# A nanobody against a DUF4303 domain-containing protein

The target was a protein containing DUF4303, a domain of unknown function. Its site spanned strands, helices and loops, mixing acidic side chains with aromatic ones. No binding was measured; all structures and outcomes here were computed predictions.

Target sequence: MFKDIQKLFDDYNLFARQIANVRLSNLSFLVYEFRDNYEMQVDIIFAEKSQFDNIQEAFSAILKKELFDGEEWDIHDEPNPSDEQWLTALENFWINNYYPPKNICIELVNQGEFLCRFQNELAYLNVTEPIVKELLTKLNHIETIQLIKGYTYDYIFGQSDSHYFVFEWGIYD

Starting nanobody sequence: QLQLVESGGGLVQAGGSMRLSCAASRNIIESIVGWHRQAPGKQRELVAKILGDSTYYADSVKGRFTISRDNTKNTVYLQMNSLKVEDTAVYYCAAKLGISLPGYWGQGTQVTVSS

The two are predicted to dock like this:
Amino acid sequence: MFKDIQKLFDDYNLFARQIANVRLSNLSFLVYEFRDNYEMQVDIIFAEKSQFDNIQEAFSAILKKELFDGEEWDIHDEPNPSDEQWLTALENFWINNYYPPKNICIELVNQGEFLCRFQNELAYLNVTEPIVKELLTKLNHIETIQLIKGYTYDYIFGQSDSHYFVFEWGIYD
Amino acid sequence: QLQLVESGGGLVQAGGSMRLSCAASRNIIESIVGWHRQAPGKQRELVAKILGDSTYYADSVKGRFTISRDNTKNTVYLQMNSLKVEDTAVYYCAAKLGISLPGYWGQGTQVTVSS
């Protein structure tokens, strides 16, 4: 997992081609958004592993989904964005923010630490136990990497037995 | 709620300078903060963006505009020099923590460059 993701960040042309080749209409995602009145924000995106040939394709697909769903910086109002529009969105939200990789930390996250954090953050957001248990069924035998680590924002990518996923956390304090 | 308030717009002669300010009601140190503009009849476009020490500029403003931040005031600035008539637009400040997380926009400030 780690080496193949590092290759995307080391090679912009590879990354751009992976994004351009994704066809979102052929893919299914489970998107969960949790918010509270105190401005904490958690997004979790799952994609079943059977949809992908490899982890680079899966990460690129989740990222393209996030860019497509984003409203402020991208191509949201274009129903059929061109490959150039997708590459521009990638530049504006990933390359110019986090590339070269000095702004991306590729740090393994301990499974127990991630799962403890996952449950604690959802409990703080008043997510009910049946929903938390449902989400946990997708998180057996996980490997996770922290890609972006800040005081008020974290971006964690991972895989389980059945799914690839992104956990995104932010707070305005 | 995070609130963003733009100020500093107005009328300026071509070749002149102007500084825009975007004041935030919350800490935005780790936010992606951008200035966008929308000219009449045009789509909104990203002008400049700052995250930490990293900056980005659209080609049309490179060398003329400078984005900066004062972390003690939760304020981001856009210094606009050598202004051209085609820089005339409503300028919007926006802040976002992450890709899938919601962004916040100010109400905009008008910049008008006369020949």

Numbering runs sequentially along each chain and follows no antibody scheme. Each step edited the incumbent, the best design so far, and edits were carried forward only when they improved on it. Edited residues always belonged to the binder, whose recognition loops are called CDR1, CDR2 and CDR3.

## CDR3 and CDR1 around target Trp73 and Tyr172

Step 1, Lys96Arg + Leu97Tyr, gave a poorer predicted binder. In CDR3, Lys96 had rested against target Trp73, and Leu97 against target Gly170, Ile171 and Tyr172. The variant could not be placed reliably, so its contacts were unknown. Larger side chains may have crowded this surface, but neither edit was tested alone.

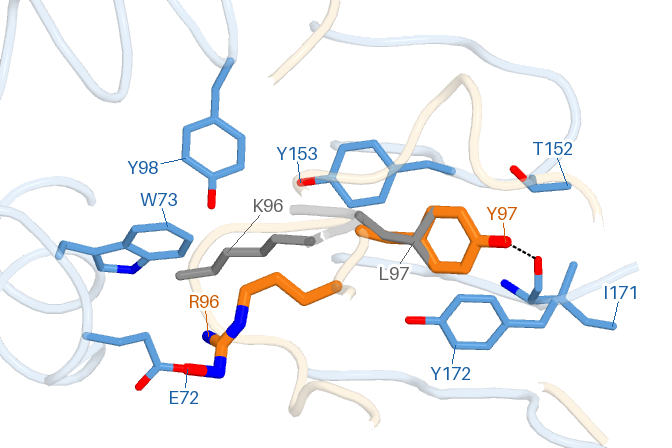
Lys96Arg + Leu97Tyr, with old side chains in gray, new ones in orange, and target residues including Trp73, Ile171 and Tyr172 in blue. These views use one predicted model apiece and draw its polar contacts as dashes; some don't hold up in repeat predictions, and the text doesn't count them.

With Lys96Phe + Ile99Arg in step 2, predicted binding was far weaker. Ile99 had nestled against target Glu66, Leu67 and Trp94, its backbone hydrogen-bonded to target Glu168. No dependable pose emerged. Arginine may have suited that partly nonpolar niche poorly despite the nearby acids, although replacing Lys96 could also have contributed.

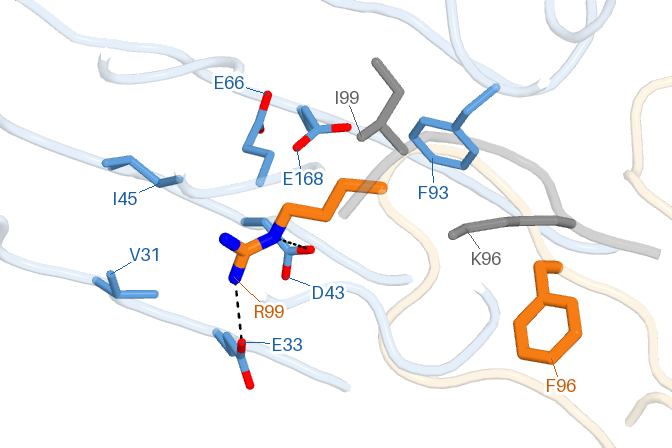
Lys96Phe + Ile99Arg, with target Asp43, Glu66, Phe93 and Glu168.

Step 3, Arg26Tyr + Ser31Leu in CDR1, left predicted binding about the same and was not kept. Arg26 had formed a salt bridge with target Glu39 and touched target Tyr172, whereas Tyr26 lay against target Asp173. Leu31 packed against Tyr172, which serine had only grazed, and the backbone of binder Pro102 gained a hydrogen bond to that tyrosine. Gains and losses may have cancelled.

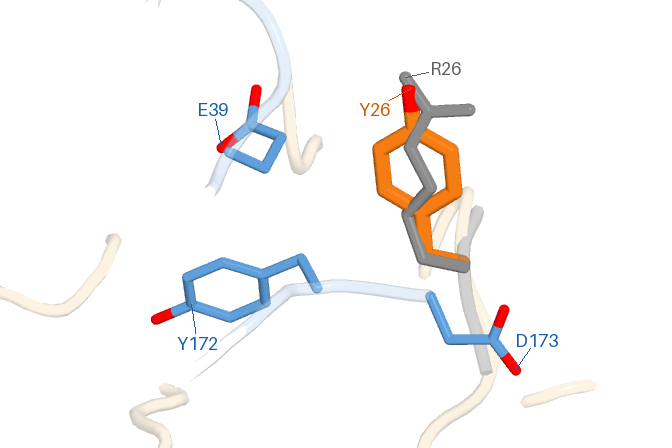
Arg26Tyr, with target Glu39, Tyr172 and Asp173.

Gly34Ala + Gly98Phe + Gly103Ile, step 4, made a much poorer predicted binder. Gly34 had brushed target Trp73, Gly98 had skimmed target Tyr153 and Glu168, and Gly103 had lacked any steady contact. The variant's placement was uncertain. Glycine permits tight turns and close packing, so any of these could have mattered for loop shape.

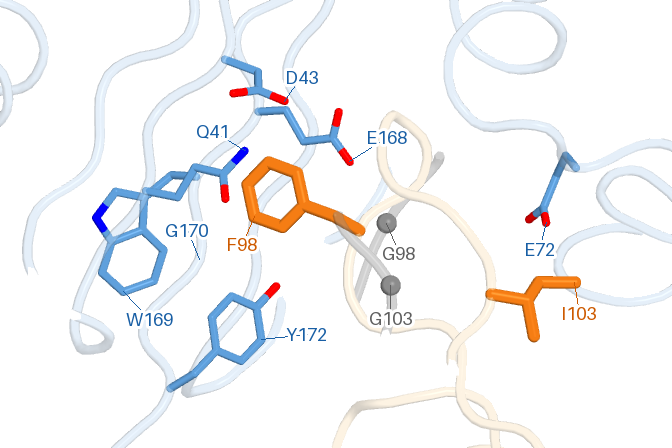
Gly98Phe + Gly103Ile, with target Gln41, Glu168 and Tyr172.

In step 5, Lys96Asn + Leu101Asp weakened predicted binding greatly. Leu101 had lain across target Gln41, Asp43, Tyr153 and Glu168, and the variant found no trustworthy pose. Aspartate would plausibly be repelled by those acids, though its effect could not be separated from the loss of Lys96.

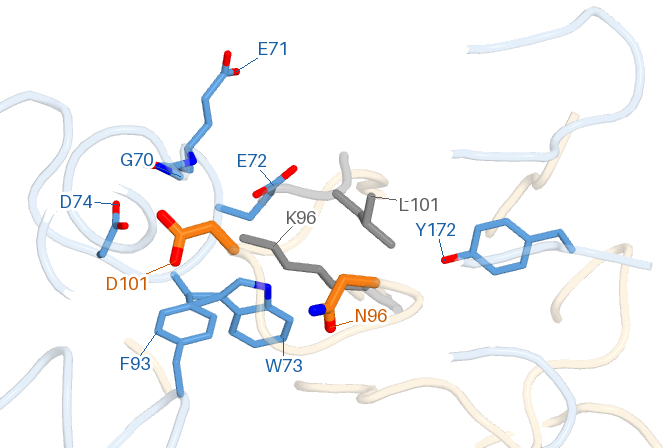
Lys96Asn + Leu101Asp laid onto the earlier design's pose, with target Glu72, Trp73 and Tyr172.

## CDR1 at the target's Gly150 to Thr152 loop

Step 6, Glu30Asp, produced a better predicted binder and became the incumbent. Like glutamate, Asp30 lay against target Gly150 and Tyr151 and hydrogen-bonded to the backbone of Tyr151 and Thr152 and to the Thr152 side chain. Elsewhere, binder Ile29 now reached target Tyr151, and binder Leu97 reached target Tyr153. The shorter acid may have drawn the surfaces closer while preserving its bonds.

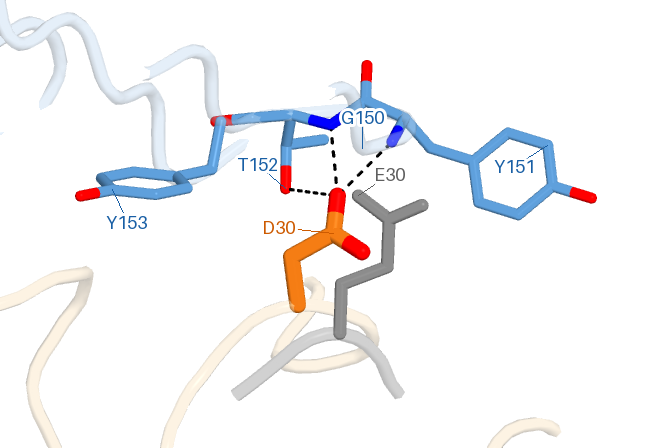
Glu30Asp, with target Gly150, Tyr151, Thr152 and Tyr153.

Predicted binding was weaker after Asp30Gly in step 7. Glycine kept only a glancing contact with target Thr152. Binder Ile32 also lost its packing against target Asn97, as did binder Leu97 against target Tyr153. The carboxylate thus appeared to anchor more than its own position, and Asp30 stayed.

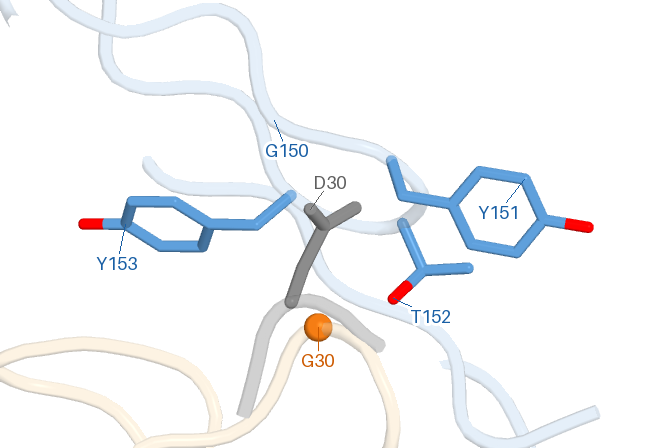
Asp30Gly, with target Gly150 through Tyr153.

## Near target Arg35 and Asn97

Step 8, Ile32Thr + Pro102Glu, strengthened predicted binding, and both edits were carried forward. Pro102 had simply leaned on target Arg35 and Gln41; Glu102 formed a salt bridge with Arg35 and a backbone hydrogen bond to Gln41. Thr32 retained little of isoleucine's contact with target Asn97, and binder Tyr104 lost its hydrogen bond to Gln41. The new charge pair was a likely source of the gain, but was never isolated.

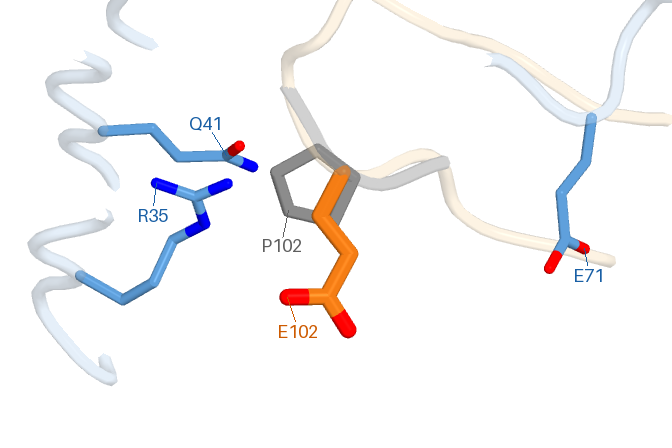
Pro102Glu, with target Arg35, Gln41 and Glu71.

Leu51Phe in CDR2, step 9, made no clear difference to predicted binding, so the incumbent stood. Either side chain sat against target Asn97 and Tyr98, suggesting room for a ring but little reward for it.

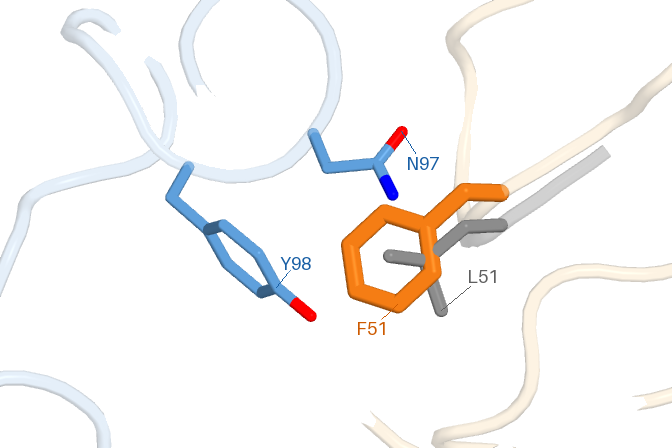
Leu51Phe, with target Asn97 and Tyr98.

## The CDR3 tip and its neighboring loops

Step 10, Asp30Lys + Ile99Leu, yielded a far poorer predicted binder. Lysine removed the carboxylate that had gripped target Tyr151 and Thr152, while leucine shifted the branch point of a side chain that by now also touched target Tyr155. Either could have done harm, and no reliable pose was available to distinguish them.

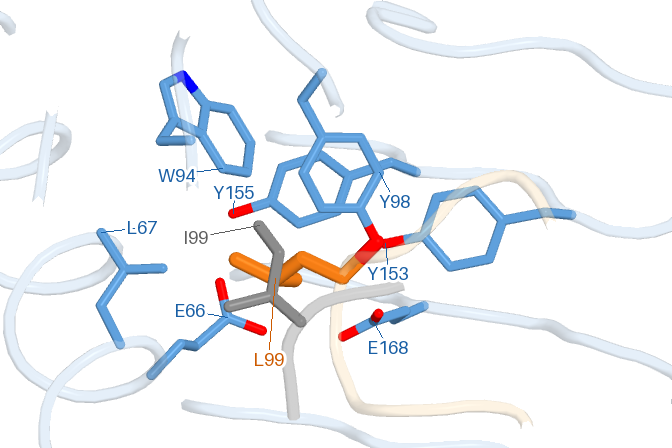
Ile99Leu, with target Glu66, Leu67, Trp94 and Tyr155.

Predicted binding also fell sharply with Ser31Arg + Ser100Asp in step 11. Ser31 had hardly met target Tyr172, but Ser100 had hydrogen-bonded to target Asp43 and Glu168. The new contacts could not be determined. Exchanging a hydroxyl donor for a negative charge beside those acids was the likelier problem, though Arg31 could not be cleared.

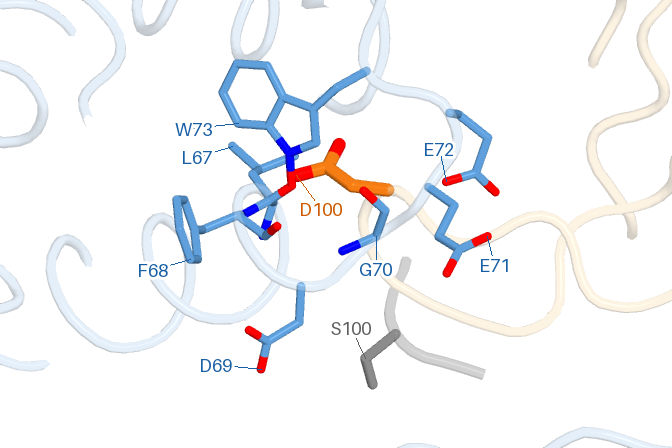
Ser100Asp laid onto the earlier design's pose, with target Leu67 through Trp73.

Step 12, Ile99Tyr alone, made predicted binding much weaker. Isoleucine's fit against target Glu66, Leu67, Trp94 and Tyr155 gave way to an uncertain placement of the binder. Here one edit sufficed, suggesting that the niche could not accommodate a long, polar-tipped ring.

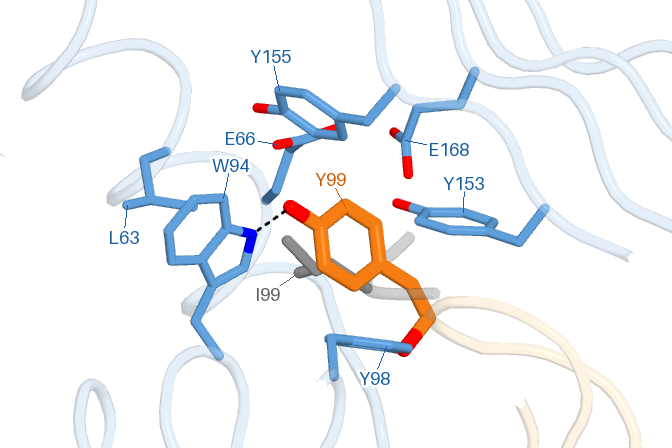
Ile99Tyr, with target Leu63, Glu66, Trp94 and Tyr155.

After Tyr56Asp in step 13, predicted binding was essentially unchanged, and the edit was dropped. This CDR2 tyrosine had hydrogen-bonded to target Asp74 and rested on target Asn92, whereas aspartate merely grazed Asn92. Those contacts apparently contributed little overall.

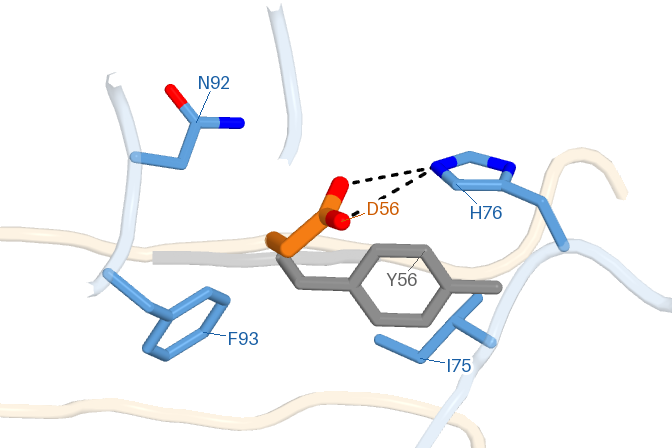
Tyr56Asp, with the old binder laid onto the new pose and target Ile75, His76, Asn92 and Phe93 drawn.

The step 14 variant, Lys96Ser + Ile99His, was a much poorer predicted binder. In the incumbent, Lys96 had formed a salt bridge with target Glu72, which serine could not supply, and histidine put a polar ring in place of the well-packed Ile99. No credible pose resulted. This fitted a preference for isoleucine, while leaving the share due to Lys96 unresolved.

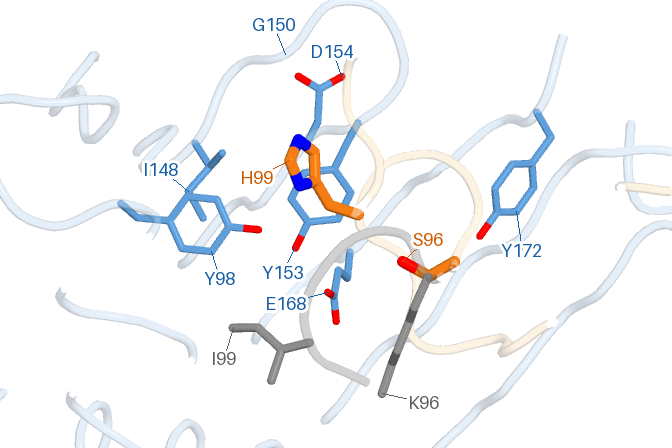
Lys96Ser + Ile99His laid onto the earlier design's pose, with target Tyr98, Tyr153, Glu168 and Tyr172.

Step 15, Leu101Ile, weakened predicted binding. Isoleucine still met target Gln41 and Glu168 but lost Asp43 and Tyr153. Binder Ser100 exchanged its hydrogen bond to Asp43 for simple packing and left target Glu66. New contacts from binder Arg26 and Asn27 to target Asp173 did not compensate. Branching nearer the backbone may have displaced the loop tip.

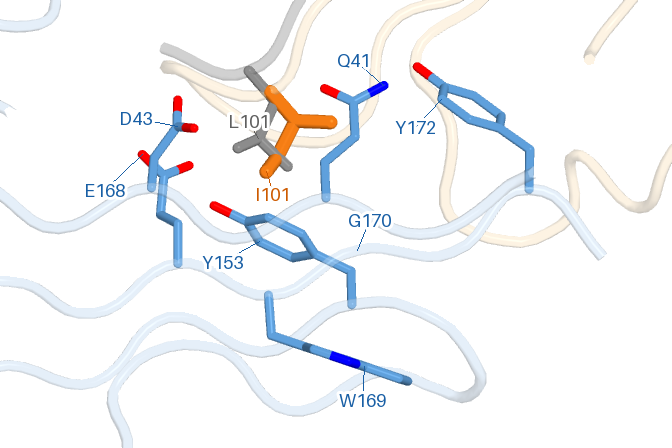
Leu101Ile, with target Gln41, Asp43, Tyr153 and Glu168.

## Around target Tyr172 and Arg35

Ser31Leu + Leu51Phe + Glu102Asp, step 16, gave stronger predicted binding and became the incumbent. Leu31 turned a faint contact with target Tyr172 into packing, and Phe51 remained against target Asn97 and Tyr98. Asp102 preserved the bonds to target Arg35 and Gln41 and added a backbone hydrogen bond to Tyr172, despite approaching the like-charged target Glu33.

Elsewhere, binder Arg26 touched target Asp173, binder Asn27 hydrogen-bonded to its backbone, and binder Thr32 hydrogen-bonded to target Asn97. Leu31 and Phe51 had appeared in neutral steps, hinting that the shorter acid helped, but the combination itself may have been needed.

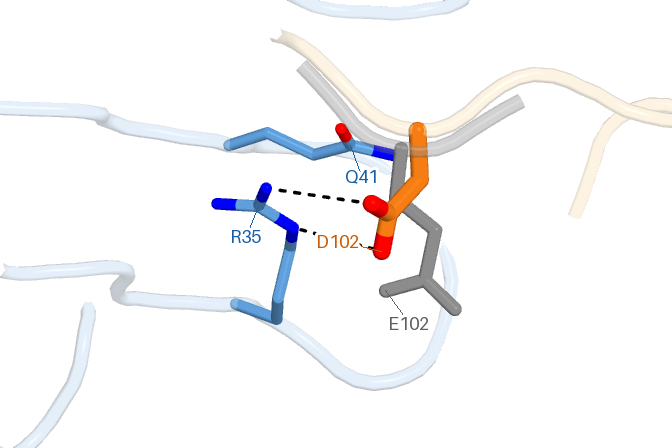
Glu102Asp, with target Arg35 and Gln41.

In step 17, Leu97Pro + Gly98Tyr + Tyr104Asp left predicted binding far weaker. Leu97 had covered target Tyr153 and Gly170 through Tyr172, with a backbone hydrogen bond to Tyr172. Tyr104 had also leaned on Tyr172, while Gly98 had made only light contacts. The variant had no reliable placement; a constrained backbone, added bulk and lost aromatic packing were all possible causes.

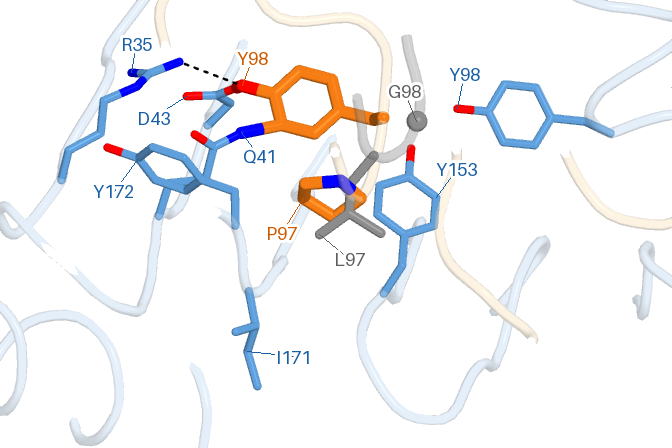
Leu97Pro + Gly98Tyr, with target Tyr98, Tyr153, Ile171 and Tyr172.

## The whole interface

The best design came from step 16 and carried Glu30Asp + Ser31Leu + Ile32Thr + Leu51Phe + Pro102Asp. It was a far better predicted binder than the start, with a confidently modelled interface.

Final sequence: QLQLVESGGGLVQAGGSMRLSCAASRNIIDLTVGWHRQAPGKQRELVAKIFGDSTYYADSVKGRFTISRDNTKNTVYLQMNSLKVEDTAVYYCAAKLGISLDGYWGQGTQVTVSS

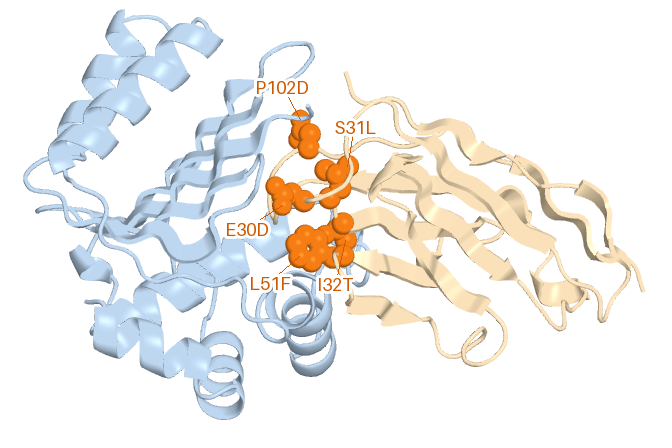
The final complex, with the target in pale blue, the binder in pale orange, and side chains that differ from the start as orange spheres.

The predictions favored a closely fitted CDR3 on the binder: isoleucine at 99 against target Leu67 and Trp94, leucine at 101 against target Tyr153 and, less certainly, a small hydrogen-bond donor at 100 and leucine at 97. Around this core, they favored aspartate at binder 30 for the target's Tyr151 and Thr152, and designs with an acid at binder 102 facing target Arg35. Binder positions 51 and 56 tolerated the changes tried, and leucine at 31 fitted against target Tyr172.

The predictions argued against removing the acid at binder 30 or reshaping 99 or 101. Acids at 100 or 101, replacements for Lys96, and bulkier residues at glycines 34, 98 and 103 also looked best avoided, although that evidence came only from combined edits.